# A minibinder against riboflavin kinase, step by step

The target, riboflavin kinase from Alphaproteobacteria (possibly one domain of it): MKGEKLVGRLATGIGLGKTFTRLDWSRRQFIGRVGIDPYPGTINVIVDDPESMQVWVRLKQTDGIYMDNPNNGPLECDARCWLVTIKARTADPIKGAIVFPLVDGYPPAQVEVIASISVRNAVGIEDGDSVTLVLED

The starting binder, 81 residues long: GEVEIFLKLLKLAIPALQNPEGIEYPKEFVKSEGISKESLEKILAEGVDHPAFADLSEEERNKLKYLTHVAKHFFIVYIFQ

Co-folded model of the target and the binder:
């Protein structure tokens, strides 16, 4: 799916990213498996375009980069990750990854993204601003 | 009852996760109710499947399941870890 795009809007939502990025085991897997030392938390991109939604549905059916919840870990779910390039406004593109927690009822249009820097601060984007995620894997 | 405690846990977790300064009251609540990590997991598992929620639409049920995961993550990571 390399080169395909997810277009959505930045939102302050109810994501699991803040909890994932605080845990040593998940941070080690982000670094070792995904190649990103995450800035704490995620950004939430809400997909509202039908074409982008079709891409997201298809992407979620792929293996991605798997993150294993360790035995008796504080989180009860594994996650799948996909590398992306984050594009917003006229800023330089930022390397990131989609983090998809494998939990029942996960909001179908919500895409959580990690990066090594604060995307909000680096680009100066706010809720409602358009964000494009370009798939790299 | 048990449904009220379940709903309170969800209602406390959402604002506290969005605003880290809001952690003090959720911490005091679990202490005052005698809620441990193990009993929290049981309360959330039983609450999400409680008959009081039998009439929810599929979308509402999925939202309830997700909010239950959010609450579990919040309390485990910020309160009990």
């Amino acid at each position: 799916m390399k080169g395909e795009k997810l277009v959505g809007r930045l939102a302050t939502g109810i994501g699991l990213g803040k909890t994932f990025t605080r845990l040593d085991w998940s941070r080690r897997q982000f670094i070792g498996r995904v190649g990103i030392d995450p800035y704490p938390g995620t950004i939430n991109v809400i997909v509202d375009d039908p074409e982008s939604m079709q891409v997201w549905v298809r992407l979620k059916q792929t293996d991605g980069i798997y993150m294993d919840n360790p035995n008796n870990g504080p989180l009860e779910c594994d996650a799948r990750c996909w590398l992306v390039t984050i594009k917003a406004r006229t800023a330089d593109p930022i390397k990131g990854a989609i983090v998809f927690p494998l939990v029942d009822g996960y909001p179908p249009a919500q895409v959580e993204v990690i990066a090594s820097i604060s995307v909000r601060n680096a680009v100066g984007i706010e809720d409602g601003d358009s964000v494009t995620l370009v798939l790299e894997d | 009852g048990e449904v009220e405690i379940f709903l309170k846990l969800l209602k406390l977790a959402i604002p506290a996760l969005q605003n880290p300064e809001g952690i003090e009251y959720p911490k005091e609540f679990v202490k005052s109710e005698g809620i441990s990590k193990e009993s929290l997991e049981k309360i959330l598992a039983e609450g999400v499947d409680h008959p009081a929620f039998a009439d929810l639409s599929e979308e509402e049920r999925n939202k309830l399941k997700y909010l239950t995961h959010v609450a579990k993550h919040f309390f485990i990571v910020y309160i009990f870890q």

The site on the target consists of a helical stretch from Leu16 to Arg22 and loops around Ile14, Pro74 to Glu76, and Val103 to Pro107. The binder lays its fourth helix across this surface, with its first helix alongside. Every structure and outcome here is a computed prediction, and none has been tested experimentally.

Each step mutates the template, meaning the best binder so far, and its mutations carry forward only if it comes out ahead.

## Helix 4 and its flanks

Step 1 changes Glu33 to Asn, Asn62 to Lys and Lys72 to Ala. Glu33 has no steady partner on the target, Asn62 rests on target Gly105, and Lys72 forms a salt bridge with target Glu76. The variant comes out ahead in the prediction and becomes the template. Ala72 lies against target Leu75, while Lys62 only grazes the target. Binder Leu44 and Ala45 now reach target Leu75 and Pro74, and binder Lys65 pairs with target Asp104. A smaller residue at 72 may let helix 3 approach, though no single mutation can be credited.

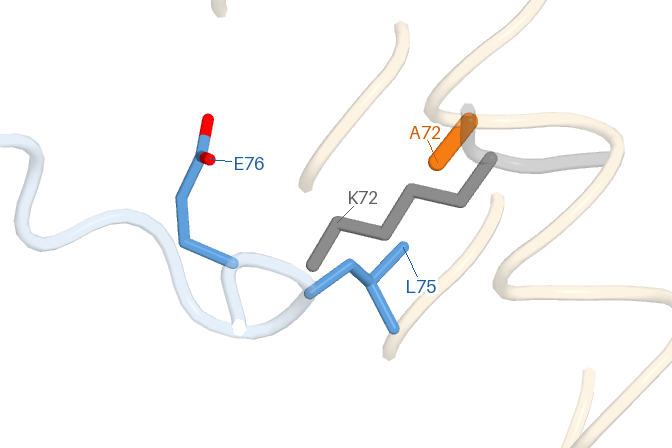
Lys72 to Ala, with the old side chain gray, the new one orange, and target Leu75 and Glu76 blue. Only one of the repeated predictions is pictured each time, with dashes for its possible hydrogen bonds; the description keeps to bonds found in a majority of the models.

Step 2 combines Ile14 to Met, Glu41 to Ile, Lys62 to Arg and Gln81 to Ser. Binder Ile14 touches the target's own Ile14, Glu41 sits near the like charge of target Glu76, Lys62 grazes target Asp104 and Gly105, and Gln81 hydrogen-bonds to the backbone of target Arg22. This design comes out far behind. It has no reliable placement on the target, so the cause is unclear.

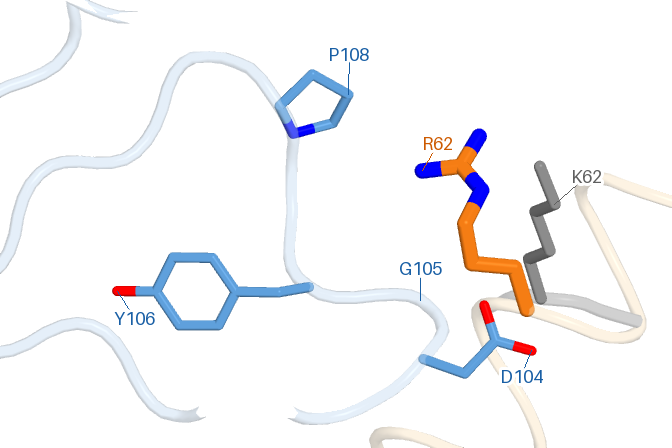
Lys62 to Arg beside target Asp104, Gly105 and Tyr106.

Step 3 changes only His73 to Phe. The histidine sits against target Leu16, Thr19 and Phe20 and hydrogen-bonds to that threonine. The prediction puts the variant far behind, with no dependable binding geometry. Phenylalanine cannot make that bond, which may matter in this template, but there are no new contacts to confirm it.

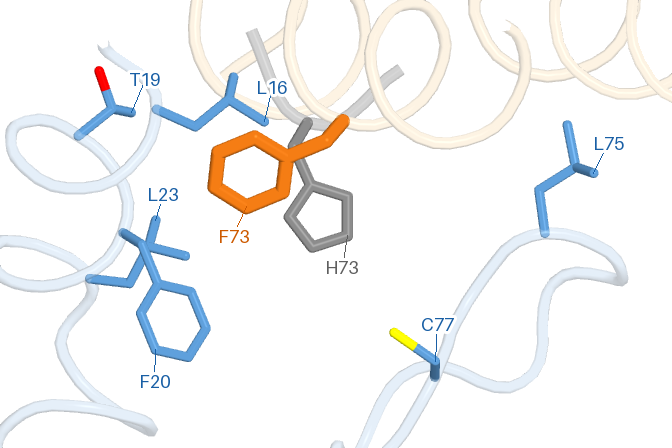
His73 to Phe among target Leu16, Thr19, Phe20 and Leu23.

## The Leu75 loop and the target helix

Step 4 changes Leu44 to Phe, where helix 3 meets target Leu75. It comes out behind. The ring touches the same leucine, so the contacts do not explain the loss.

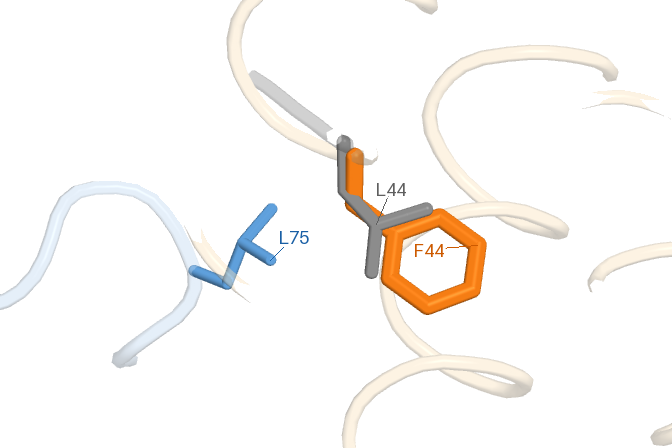
Leu44 to Phe beside target Leu75.

Step 5 changes the neighboring Ala45, which rests on target Pro74, to Val. This comes out ahead and is the new template. Valine covers both Pro74 and Leu75 of the target, probably burying more of their nonpolar surface. Binder Gln18 and Leu67 also pick up target Thr12 and Ile14. Binder Lys65 loses its salt bridge, and binder Glu41 is no longer close to target Glu76.

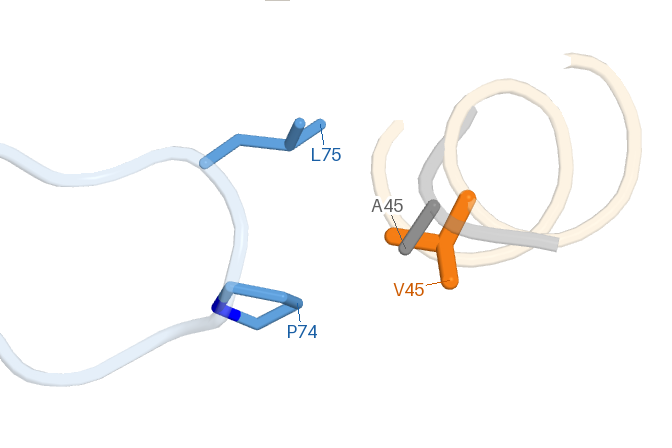
Ala45 to Val beside target Pro74 and Leu75.

Step 6 pairs Ile14 to Met, against target Ile14, with His73 to Met, against target Leu16, Thr19 and Phe20. The pair falls behind in the prediction. Both methionines keep those neighbors, and Met73 adds target Leu23 but lacks the bond to target Thr19. Binder Leu17 gains a backbone hydrogen bond, while binder Tyr66 loses one and binder Leu67 leaves target Ile14. Flexible side chains may hold the interface less precisely.

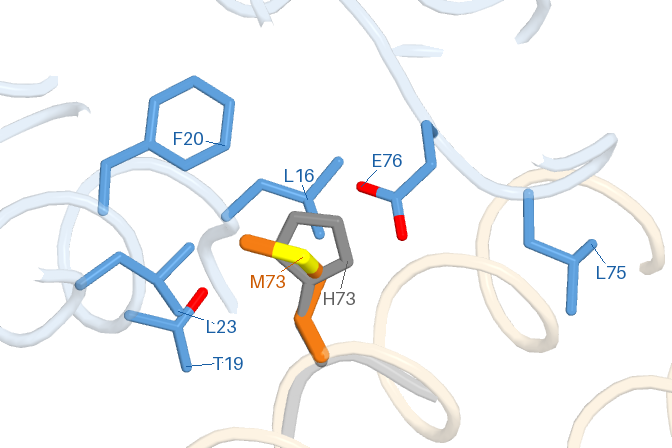
His73 to Met among target Leu16, Thr19, Phe20 and Leu23.

Step 7 changes Glu41 to Val and Ala72 to Thr, at positions touching target Pro74 and Leu75 respectively. The result is far behind, and the binder cannot be placed with confidence. Both new residues branch near the backbone, which could strain their helices or crowd the loop.

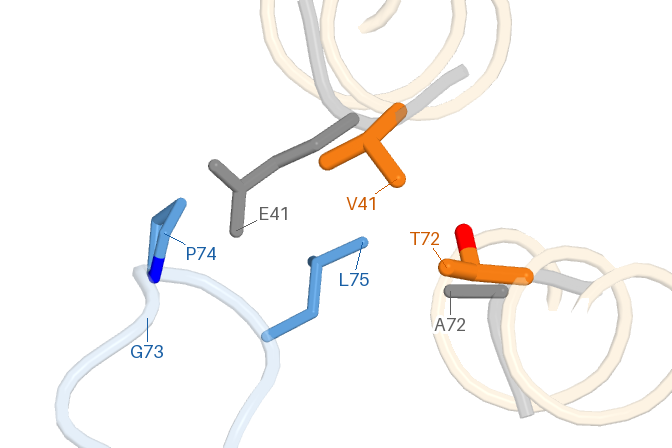
Glu41 to Val and Ala72 to Thr near target Gly73, Pro74 and Leu75.

Step 8 shortens Glu41 to Asp, on target Pro74, and Lys62 to Ala, at the edge of target Asp104 and Gly105. It comes out about level, so the template stays. Both positions keep their contacts, though binder Gln18 loses target Thr12. Neither long side chain seems essential here.

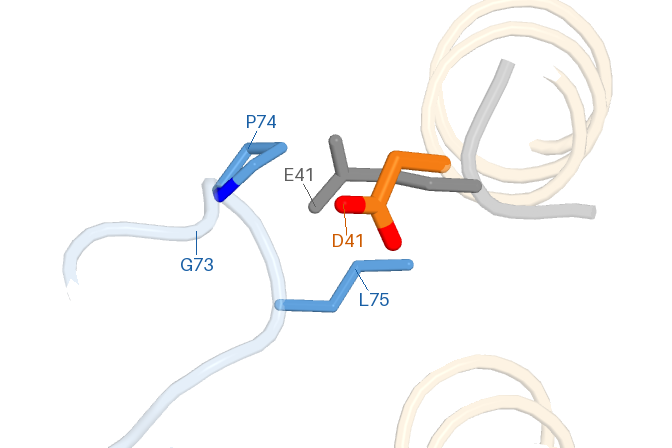
Glu41 to Asp near target Gly73, Pro74 and Leu75.

## The central face and its rim

Step 9 changes Leu44 to Met, Val45 to Tyr, Tyr66 to Trp and Ala72 to Phe. Tyr66 hydrogen-bonds to the backbone of target Ile14 and Leu16 and lies along the target's Val103 loop; the other three touch target Leu75. The variant comes out far behind, with no trustworthy complex. Three larger aromatic side chains may be too much to fit, and tryptophan lacks tyrosine's hydroxyl.

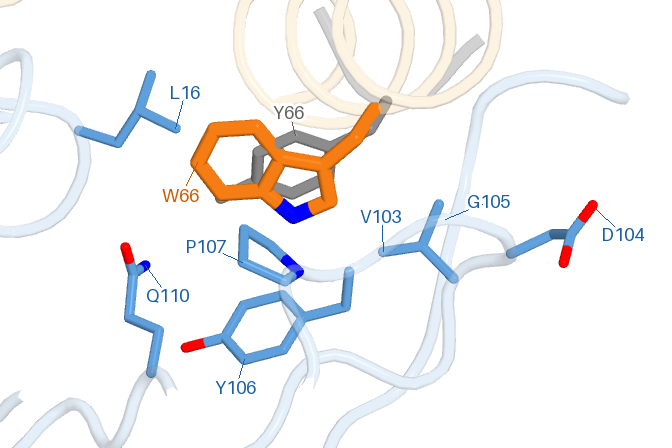
Tyr66 to Trp among target Leu16, Val103, Tyr106, Pro107 and Gln110.

Step 10 changes Ile14 to Asp, His69 to Trp, Val70 to Leu and Val77 to Asp. Together the original residues cover a largely nonpolar strip that includes target Ile14, Leu16, Leu23, Leu75 and Val103. The prediction leaves this design far behind and its position uncertain. Burying two carboxylates there would probably be costly.

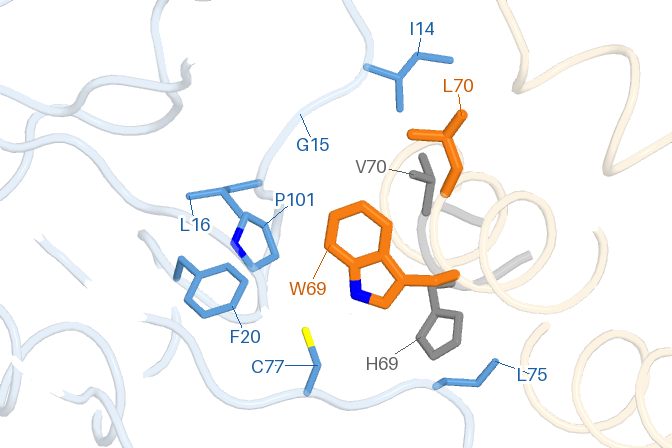
His69 to Trp and Val70 to Leu near target Ile14, Leu16, Phe20 and Leu75.

Step 11 changes Leu17 to Glu, Gln18 to Ile and Tyr66 to Leu. Leu17 skims target Lys18 and Thr19, Gln18 touches target Thr12, and Tyr66 bonds to the target backbone. The trio comes out far behind, without a convincing fit. Losing the tyrosine's ring and hydroxyl is a plausible cause, though it is not tested alone.

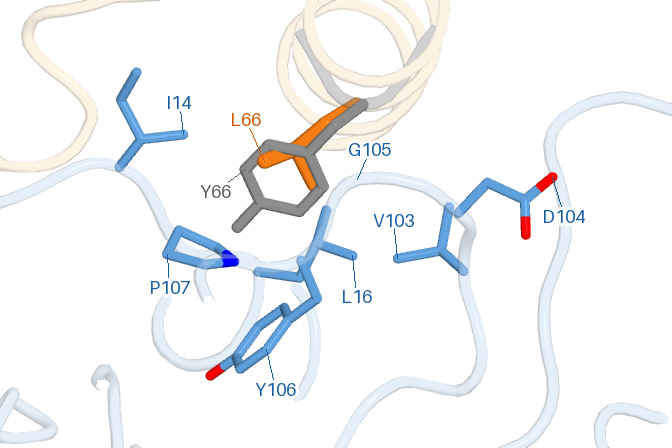
Tyr66 to Leu among target Ile14, Leu16, Val103 and Tyr106.

Step 12 changes Ser32 to Glu, His69 to Pro and His73 to Phe. Ser32 makes no steady contact, His69 touches target Leu16, Leu75 and Val103, and His73 bonds to target Thr19. This variant lands far behind and has no reliable placement. Proline, lacking a backbone NH, probably disrupts helix 4.

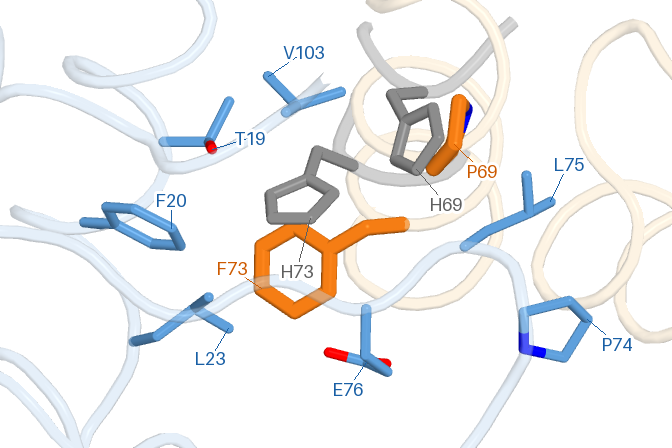
His73 to Phe and His69 to Pro, overlaid on the template's pose near target Thr19, Phe20, Leu75 and Val103.

Step 13 changes Leu44 to Pro, Lys62 to Glu and Phe74 to Ser. Leu44 rests on target Leu75, while Lys62 and Phe74 only brush target Asp104 and Thr19. It comes out far behind, with the complex unresolved. Proline may break helix 3, and glutamate may repel target Asp104.

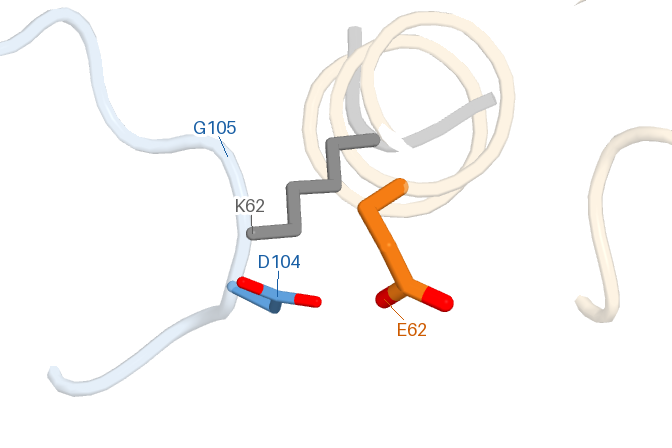
Lys62 to Glu, overlaid on the template's pose beside target Asp104 and Gly105.

Step 14 changes Leu44 to Ala, against target Leu75, and Gln81 to Arg, at the backbone bond to target Arg22. The pair is far behind in the prediction, which gives no firm placement. Alanine may leave a gap, and the new arginine may repel the target's.

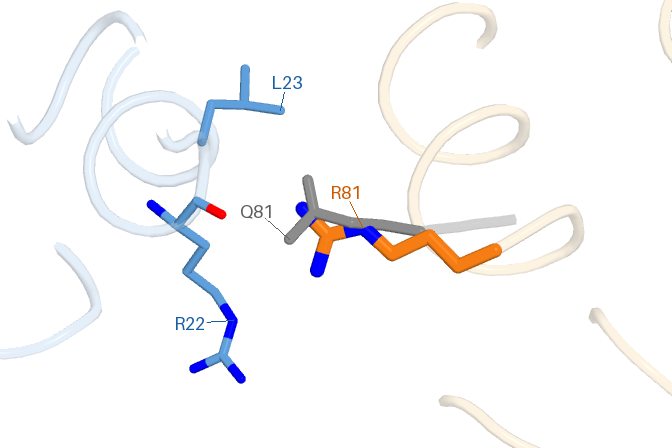
Gln81 to Arg, overlaid on the template's pose beside target Arg22 and Leu23.

Step 15 changes Lys62 to Arg, at the fringe of target Gly105, and His73 to Tyr, against target Leu16, Thr19 and Phe20. The design comes out ahead and takes over as template. Arg62 hydrogen-bonds to the backbone of target Gly105. Tyr73 keeps its neighbors, adds target Leu23 and Glu76, and trades the bond to target Thr19 for bonds to target Asn69 and the backbone of target Cys77. Binder Tyr66 gains a bond to target Gln110. The longer ring may fill its pocket better, though either mutation could be responsible.

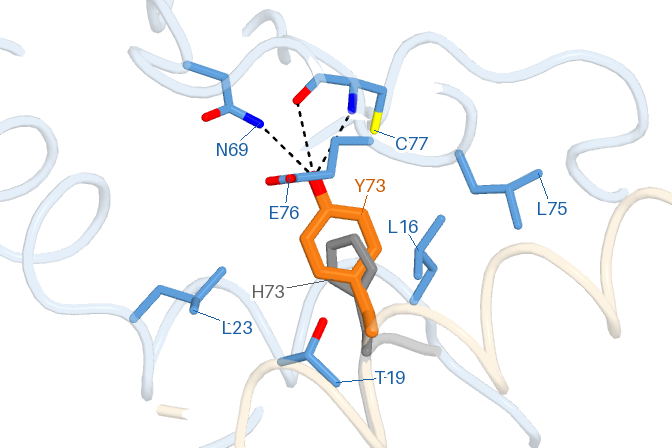
His73 to Tyr among target Thr19, Leu23, Asn69, Glu76 and Cys77.

Step 16 changes Leu17 to Ser, Glu41 to Phe, Tyr66 to Asp and Gln81 to Trp. On the target, these positions meet Lys18, Pro74, the cleft between Leu16 and Pro107, and Arg22 respectively. The variant comes out far behind, with no credible docking. Aspartate is probably too short and too charged to replace the tyrosine, though the other mutations may contribute.

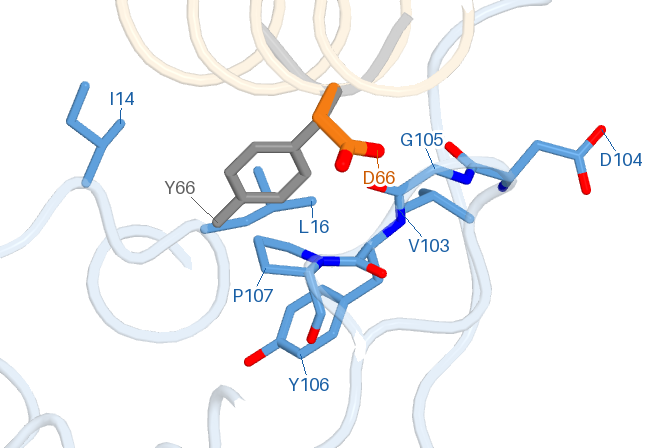
Tyr66 to Asp, overlaid on the template's pose among target Ile14, Leu16, Tyr106 and Pro107.

## Around target Lys18 and Glu76

Step 17 changes Leu17 to Asp and Ile76 to Arg, where nonpolar side chains lie against target Lys18 and Glu76. The prediction is roughly even, and the template is kept. Both new residues form salt bridges with those partners, but among other shifts binder Arg62 lets go of target Gly105. Exposed salt bridges compete with water, which may explain the lack of net gain.

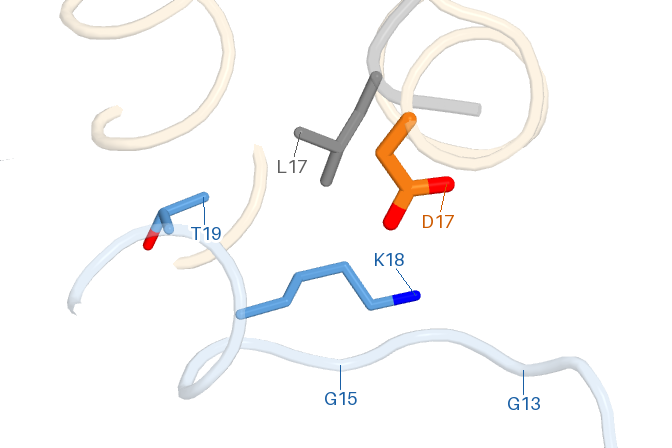
Leu17 to Asp near target Gly15, Lys18 and Thr19.

Step 18 changes Tyr25 to Glu, Ala54 to Asp, His69 to Phe and Tyr73 to Phe. The first two have no steady target contact. His69 touches target Val103 and bonds to the backbone of target Leu75, while Tyr73 bonds to target Asn69 and Cys77. The variant comes out ahead and becomes the template. Those hydrogen bonds are gone, as is the one from binder Arg62. Phe69 lies against target Leu75, Glu76 and Val103, and Phe73 against target Leu16, Thr19, Phe20, Leu23, Glu76 and Cys77. Nonpolar packing may compensate, though the two distant mutations could also matter. Since Phe73 falls far behind in step 3, its value appears to depend on the surrounding sequence.

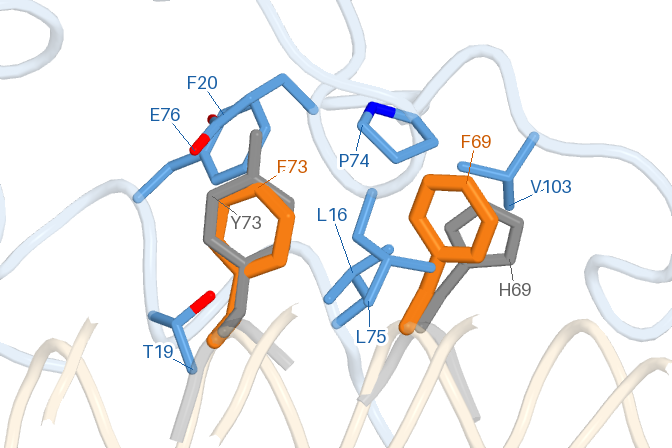
Tyr73 to Phe and His69 to Phe among target Leu16, Phe20, Leu75, Glu76 and Val103.

## The whole interface

The best design is that of step 18, far ahead of the start in the prediction: GEVEIFLKLLKLAIPALQNPEGIEEPKEFVKSNGISKESLEKILVEGVDHPAFDDLSEEERRKLKYLTFVAAFFFIVYIFQ

It differs from the starting binder by carrying Glu25, Asn33, Val45, Asp54, Arg62, Phe69, Ala72 and Phe73.

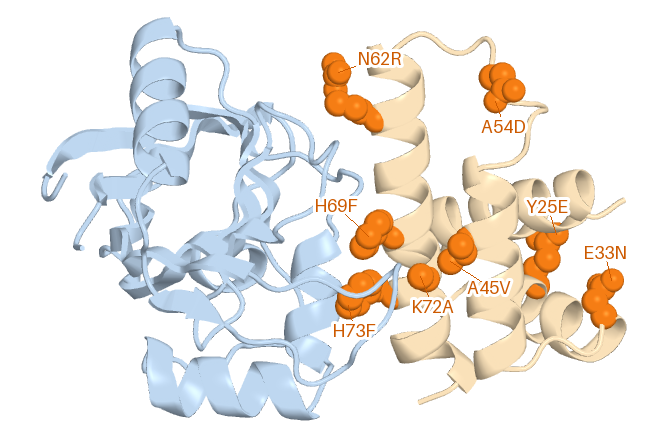
The final complex, with the target pale blue, the binder pale orange, and side chains that differ from the start as orange spheres.

The predictions favor a largely nonpolar face on helix 4. Binder Tyr66 combines ring packing with hydrogen bonds to the target backbone and target Gln110, while binder Val70 and Val77 cover target Ile14, Leu16 and Leu23. An aromatic residue at 73 does well in particular combinations: tyrosine with Arg62, or phenylalanine in the design that also has Phe69. Around target Pro74 and Leu75, the favored binder residues are a small Ala72 and the medium-sized aliphatic Leu44 and Val45. At the rim, binder Ile14 supplies packing and binder Tyr78 and Gln81 bond to target Arg22, whereas extra salt bridges bring no clear predicted benefit.

The predictions disfavor phenylalanine at 44, along with designs that replace Tyr66, enlarge Ala72, put proline in the contacting helices or place acids on the nonpolar strip. Apart from the first, these warnings come from combined mutations, so they say less about any one residue.